Interviewer: What is the target, and where does the binder sit?

Designer: It is the bacterial ferric uptake regulation protein. A 63-residue minibinder pairs with one of its strands and rests against nearby helices and loops. All structures and binding effects here are computed predictions, not laboratory measurements.

Interviewer: The target sequence is: MSDEKQERLDWAIQTCVDRGLRRTNAMRELLKELISSKSPKTLADLIKSKRLDGICDRATVFRLLGRLVEKGVVRRLGFHERAAYYAFSYPGECNDYLICTDCGIIEPLDMKCPVESLQKEVMKNSGFSSLHHELEFFGQCPACA

The starting binder is: GPELKNYMRLILVFEVLNETQSVPVYVPMEEFIRDKERADIKYFAMAARKMIRKHRRILREAQ

Predicted starting complex, target first:
């Protein structure tokens, strides 16, 4: 695992432990899966993962995702009654997404973050150290157009 | 929630008293397309002001 991904994993595990979660192999492997992917994942995507095969079942993954969202290391994304997506959330990283209002597919924004410099300015002027943003563009994907 | 049409949702996420908090701002896509730089500054400043007010309120209520 790259140094950058290891740093993210170490941060996520420590953050969860500091906020009352027990360190488990299932949590570690779920976080590895989310960190290794730049695209948000559904519960179905995660339970199909080879990394999680034989480690935890659907109910365990679902409960872990809820805990990781509660502790602020995973972001839950969604639109109305469509399946929820989950993505790793790391301080200082831009997590910008496109959301189709028709089919609910969620894709990462594949371009330079439009508000990164403004966020850095706000952090500097406000003194906030744990600030990050979530930027979502709602519209119609090419398949639904 | 907001009416379903083309829009951008900007959320600032921060911590106060070991709990994650957030404040959303909704930006009509028409305004963003017309003048992106001005819209970015305007709506990010609005989000920052909402964040600061919420942070201050939570600290006050915890005293």
């Amino acid at each position: 695992m790259s140094d950058e991904k290891q740093e993210r994993l170490d941060w996520a595990i420590q953050t969860c432990v500091d906020r009352g979660l027990r360190r488990t192999n299932a949590m570690r492997e779920l976080l590895k899966e989310l960190i290794s992917s730049k695209s948000p994942k559904t519960l179905a995507d995660l339970i199909k993962s080879k990394r999680l095969d034989g480690i935890c079942d659907r109910a365990t993954v679902f409960r872990l995702l809820g805990r990781l969202v509660e502790k602020g290391v995973v972001r839950r994304l969604g639109f109305h009654e469509r399946a929820a997506y989950y993505a790793f959330s790391y301080p200082g990283e831009c997590n910008d997404y496109l959301i189709c209002t028709d089919c609910g597919i969620i894709e990462p924004l594949d371009m330079k973050c439009p508000v990164e410099s403004l966020q850095k300015e706000v952090m500097k002027n406000s003194g906030f150290s744990s600030l990050h943003h979530e930027l979502e563009f709602f519209g119609q994907c090419p398949a639904c157009a | 929630g907001p009416e379903l049409k083309n829009y951008m949702r900007l959320i600032l996420v921060f911590e106060v008293l070991n709990e994650t908090q957030s404040v959303p701002v909704y930006v009509p896509m028409e305004e963003f397309i017309r003048d992106k730089e001005r819209a970015d500054i305007k709506y990010f400043a609005m989000a920052a002001r909402k964040m600061i007010r919420k942070h201050r309120r939570i600290l006050r209520e915890a005293q």

Binder Thr20 grazes target Arg19 and Gly72, while binder Phe32 rests on target Phe137. Is p.Thr20Val/p.Phe32Leu worth pursuing?

Designer: Yes, it is predicted to bind far better and becomes the running best. Val20 settles against target Arg19 and Lys71, while Leu32 only brushes Phe137. Valine may suit the carbon stretches of those charged side chains, but neither swap can be credited alone.

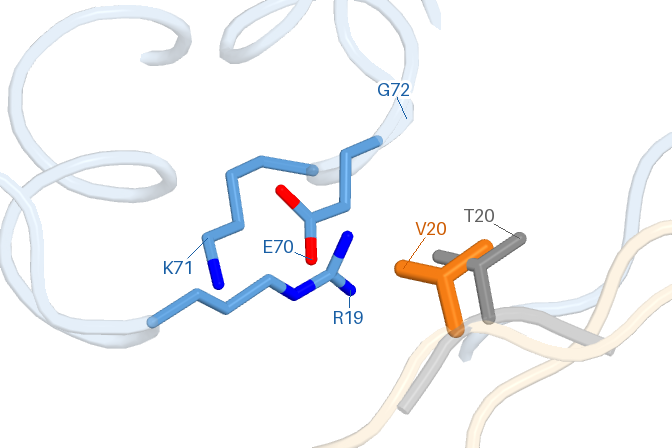
The p.Thr20Val swap, old side chain gray and new orange, with target Arg19, Glu70, Lys71 and Gly72 in blue. Only one of the repeated predictions is pictured each time, with dashes for its possible hydrogen bonds; the text follows the consensus of the predictions, so the two can differ.

Interviewer: Binder Leu12 contacts target Leu131 and His133, and binder Asp40 meets target Leu118. Is p.Leu12Lys/p.Asp40Glu harmful or helpful?

Designer: Very harmful, apparently, with no reliable pose predicted. Burying lysine's charge is a plausible cause, though the swaps come together.

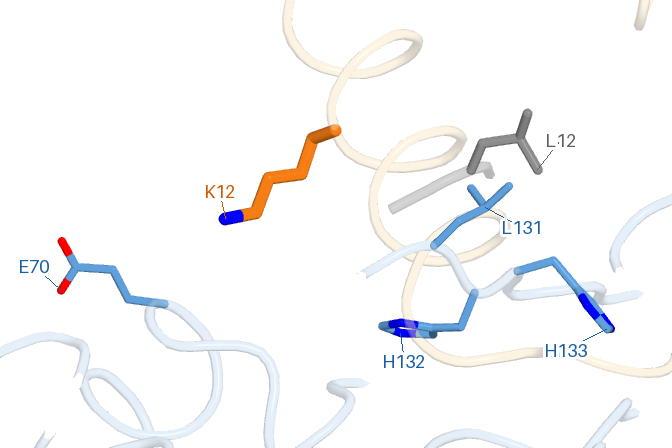
The p.Leu12Lys swap overlaid on the earlier pose, near target Leu131, His132 and His133.

Interviewer: Binder Val13 touches target His132 and Glu134; binder Glu15 bonds with target Arg19 and Ser130. Does p.Val13Tyr/p.Glu15Gln do anything to binding?

Designer: Not really; the prediction is about neutral, so the running best stays. Tyr13 keeps the backbone hydrogen bond to His132 and adds a hydrogen bond to Glu134. Gln15 touches Ser130 but loses that hydrogen bond and the Arg19 salt bridge. Gain and loss may cancel.

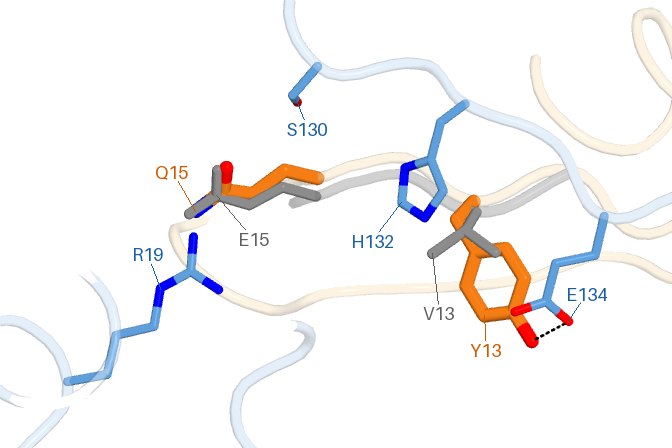
The p.Val13Tyr/p.Glu15Gln swaps with target Arg19, Ser130, His132 and Glu134.

Interviewer: Binder Ile11 makes a backbone hydrogen bond with target Glu134. How would you categorise p.Ile11Ala?

Designer: Affinity-enhancing in the prediction, and it is carried forward. The backbone bond remains. Binder Arg9 leaves target Phe138 and gains a salt bridge to Glu134, while binder Tyr7 reaches target Phe79. A smaller neighbour may give the arginine room.

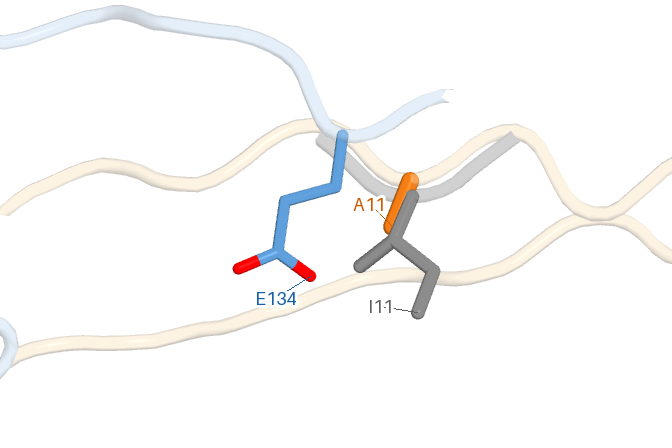
The p.Ile11Ala swap beside target Glu134.

Interviewer: Binder Phe14 lies against target Phe128. What would you expect from p.Phe14Leu?

Designer: Expect much weaker binding, with no dependable placement. Leucine is still hydrophobic, so the broad aromatic face is probably what matters.

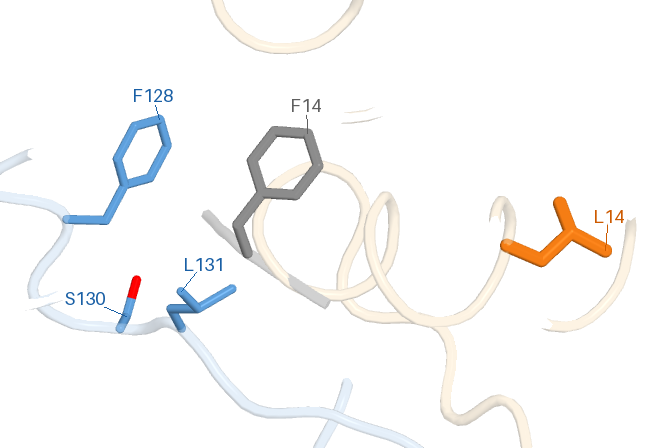
The p.Phe14Leu swap on the earlier pose, with target Phe128, Ser130 and Leu131.

Interviewer: Binder Leu10 touches target Leu135, and binder Leu12 touches target Leu131 and His133. Rate p.Leu10Arg/p.Leu12Gln as positive, negative or null for affinity.

Designer: Strongly negative, most likely; the predicted complex is uncertain. Both swaps put polar groups into largely nonpolar packing, which could be costly. Their separate effects are unknown.

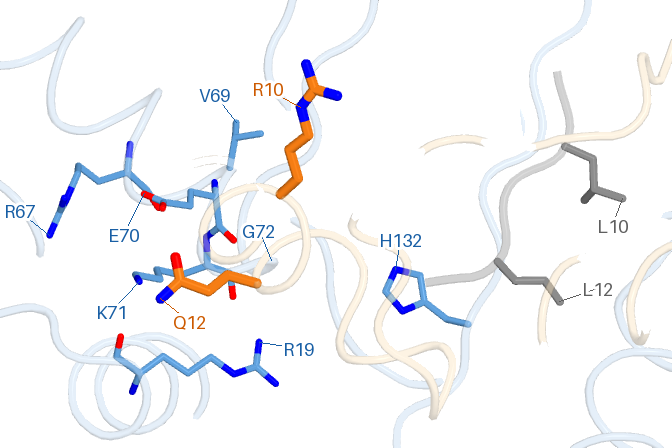
The p.Leu10Arg/p.Leu12Gln swaps on the earlier pose, with target Arg19, Glu70, Lys71 and His132.

Interviewer: Binder Val13 pairs its backbone with target His132 and also touches Glu134. Is p.Val13Ile worth pursuing?

Designer: No, it is predicted to bind far worse and has no trustworthy pose. The contacts don't explain this, nor does size alone, since the mutant containing the larger tyrosine holds up.

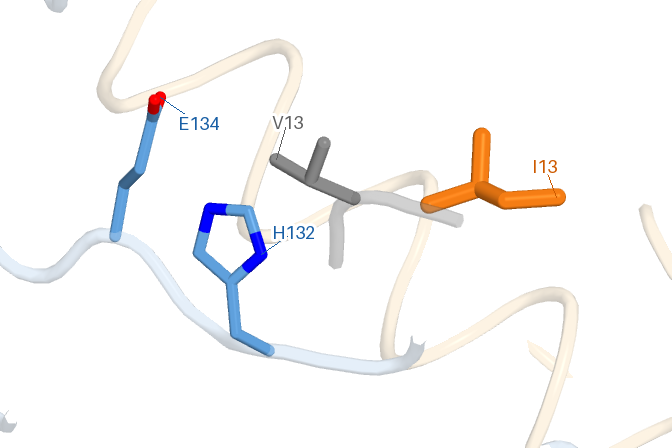
The p.Val13Ile swap on the earlier pose, beside target His132 and Glu134.

Interviewer: Binder Ala11 bonds to target Glu134 through the backbone. Is p.Ala11Thr harmful or helpful?

Designer: Harmful, according to the prediction. That bond survives, but binder Arg9 loses its Glu134 salt bridge and returns to target Phe138. Threonine, like isoleucine, branches close to the backbone and may crowd the arginine.

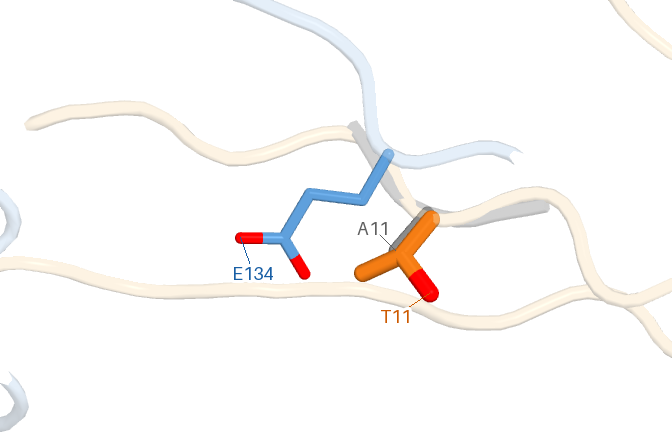
The p.Ala11Thr swap beside target Glu134.

Interviewer: Binder Arg9 forms salt bridges with target Glu134 and Glu136. Does p.Arg9Lys do anything to binding?

Designer: Yes, it weakens predicted binding. Lysine keeps the backbone bond to Glu136 but neither bridge, and binder Tyr7 leaves target Phe79. Charge alone seems insufficient; arginine's longer reach and forked tip may be needed to span both glutamates.

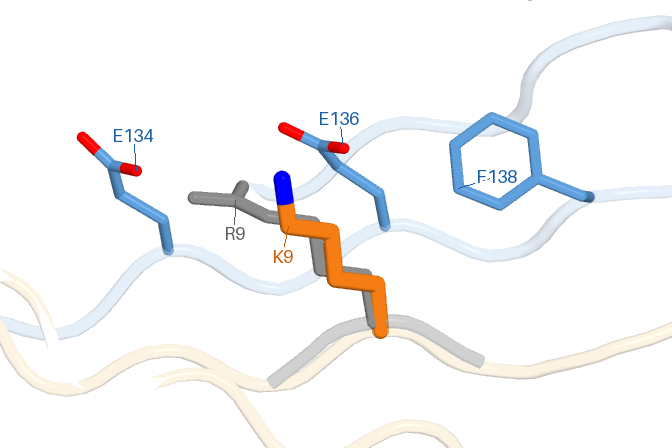
The p.Arg9Lys swap with target Glu134, Glu136 and Phe138.

Interviewer: Met51 and His55, on the binder's second helix, both contact target Phe128. How would you categorise p.Met51Tyr/p.His55Tyr?

Designer: Sharply affinity-reducing, as modelled. Both tyrosines touch Phe128, and Tyr51 also reaches target Leu131. However, binder Phe14, Leu12 and Tyr7 lose target Phe128, Leu131 and Phe79, respectively. The added bulk may displace the binder strand's own packing.

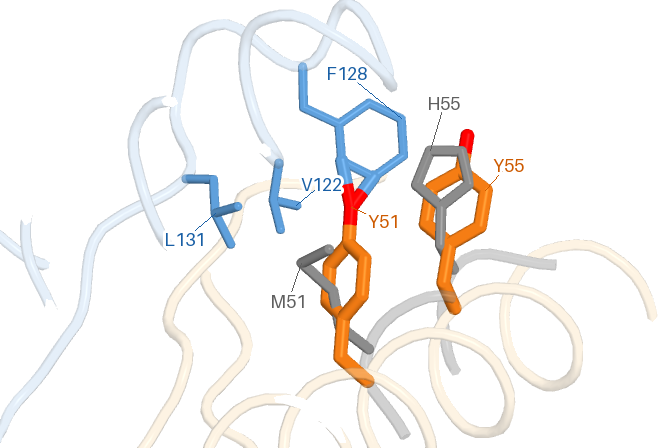
The p.Met51Tyr/p.His55Tyr swaps with target Val122, Phe128 and Leu131.

Interviewer: Binder Leu32, on the first helix, just brushes target Phe137. What would you expect from p.Leu32Tyr?

Designer: Expect weaker binding, likely. Tyrosine meets Phe137 more fully and binder Ala48 gains target Val122, but binder Tyr7 loses target Phe79. The larger ring may shift how the binder sits.

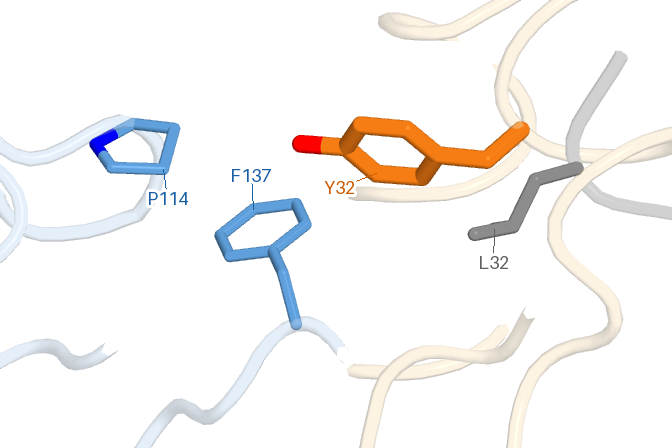
The p.Leu32Tyr swap with target Pro114 and Phe137.

Interviewer: Binder Glu15 has a salt bridge to target Arg19 and a backbone hydrogen bond with Ser130. How do you rate p.Glu15Leu?

Designer: Strongly negative for predicted affinity, leaving the pose unresolved. Leucine cannot form the bridge, but the neutral mutant containing glutamine lacks it too, so polarity may matter more than charge.

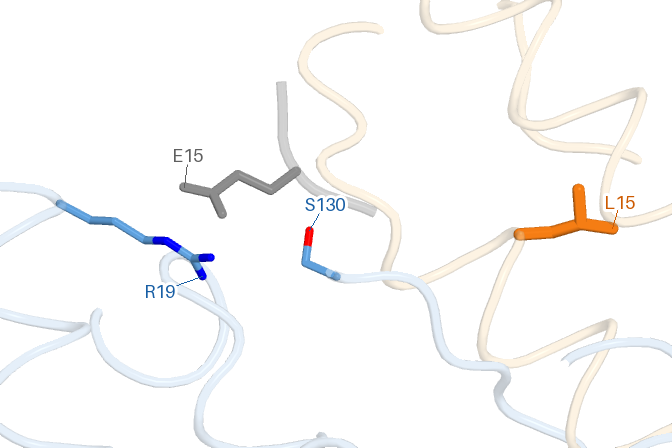
The p.Glu15Leu swap on the earlier pose, with target Arg19 and Ser130.

Interviewer: Asn18, in a binder loop, lightly touches target Asp18 and Arg19. Is p.Asn18Trp worth pursuing?

Designer: No, computed binding is far worse, without a convincing pose. Tryptophan may be too bulky for this polar edge, or the loop may need asparagine to turn.

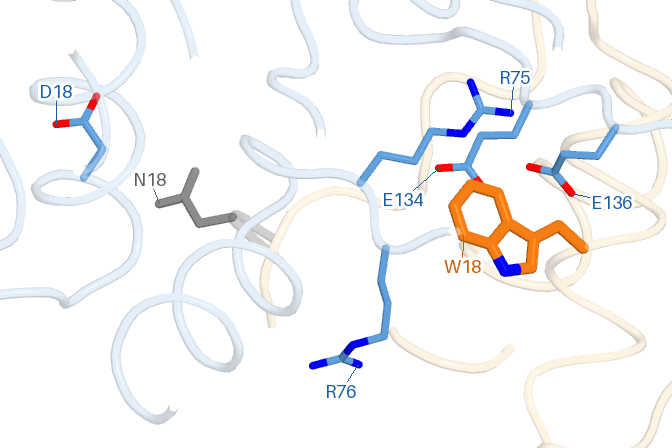
The p.Asn18Trp swap on the earlier pose, with target Asp18, Arg75, Arg76, Glu134 and Glu136.

Interviewer: Binder Lys5, also in a loop, skims target Thr101, Phe138 and Gly139. Is p.Lys5His harmful or helpful?

Designer: Very harmful, apparently, and the modelled placement is unreliable. Those faint contacts explain little, though losing a positive charge near target Asp102 could matter.

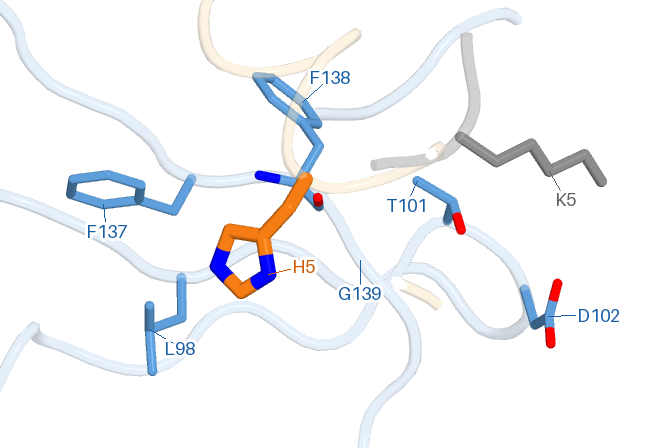
The p.Lys5His swap on the earlier pose, with target Thr101, Asp102, Phe138 and Gly139.

Interviewer: Asp40, on the binder's second helix, sits against target Pro114 and Leu118. Does p.Asp40Leu do anything to binding?

Designer: Yes, it strengthens predicted binding and joins the running best. Leucine only grazes target Pro114, Val115 and Leu118, while binder Ala48 gains target Val122. The benefit may come from removing a charge beside a hydrophobic patch.

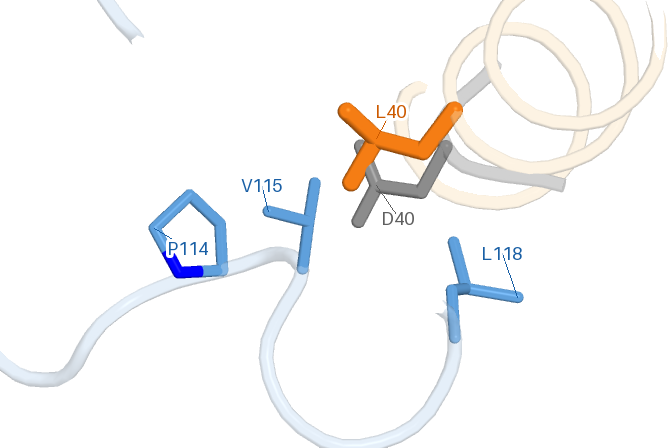
The p.Asp40Leu swap with target Pro114, Val115 and Leu118.

Interviewer: Binder Lys5 now forms a salt bridge with target Asp102, and binder Arg9 bridges target Glu134 and Glu136. How would you categorise p.Lys5Phe/p.Arg9Ile?

Designer: Severely affinity-reducing in the prediction, with no credible pose. Neither hydrophobic replacement can pair with those acids, which probably explains the combined loss.

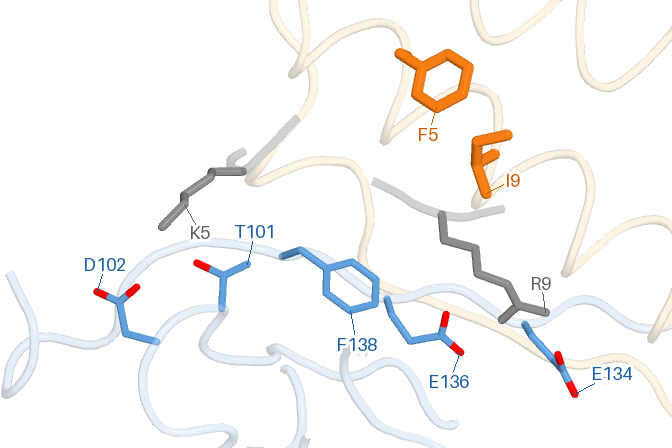
The p.Lys5Phe/p.Arg9Ile swaps on the earlier pose, with target Asp102, Glu134, Glu136 and Phe138.

Interviewer: Which design is best overall?

Designer: The one carrying p.Ile11Ala/p.Thr20Val/p.Phe32Leu/p.Asp40Leu. It is predicted to bind far better than the start, with a confidently modelled interface. Its sequence is: GPELKNYMRLALVFEVLNEVQSVPVYVPMEELIRDKERALIKYFAMAARKMIRKHRRILREAQ

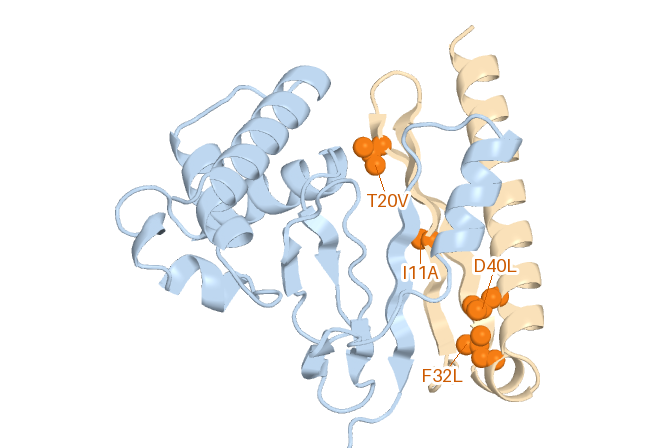
The whole complex, target pale blue and binder pale orange, with side chains that differ from the start as orange spheres.

Interviewer: What does this target want from a binder?

Designer: The predictions favor a strand whose positions 7, 9, 11 and 13 pair through the backbone with target Phe138, Glu136, Glu134 and His132. Between them, hydrophobic binder Met8, Leu10, Leu12 and aromatic Phe14 cover target Phe137, Leu135, Leu131 and Phe128. Binder Phe44, Ala48, Met51 and His55 extend that packing from the second helix.

Around this core, they favor binder Lys5 facing target Asp102, Arg9 spanning the target's two glutamates with a small alanine at 11, and a polar residue at 15 near target Arg19. Leucine suits binder position 40, and Val20 with Leu32 works as a pair.

They disfavor polar residues in the strand's hydrophobic row, losing the ring at 14, branching at 11, isoleucine at 13, and large aromatics at 18, at 32, or at 51 and 55 together.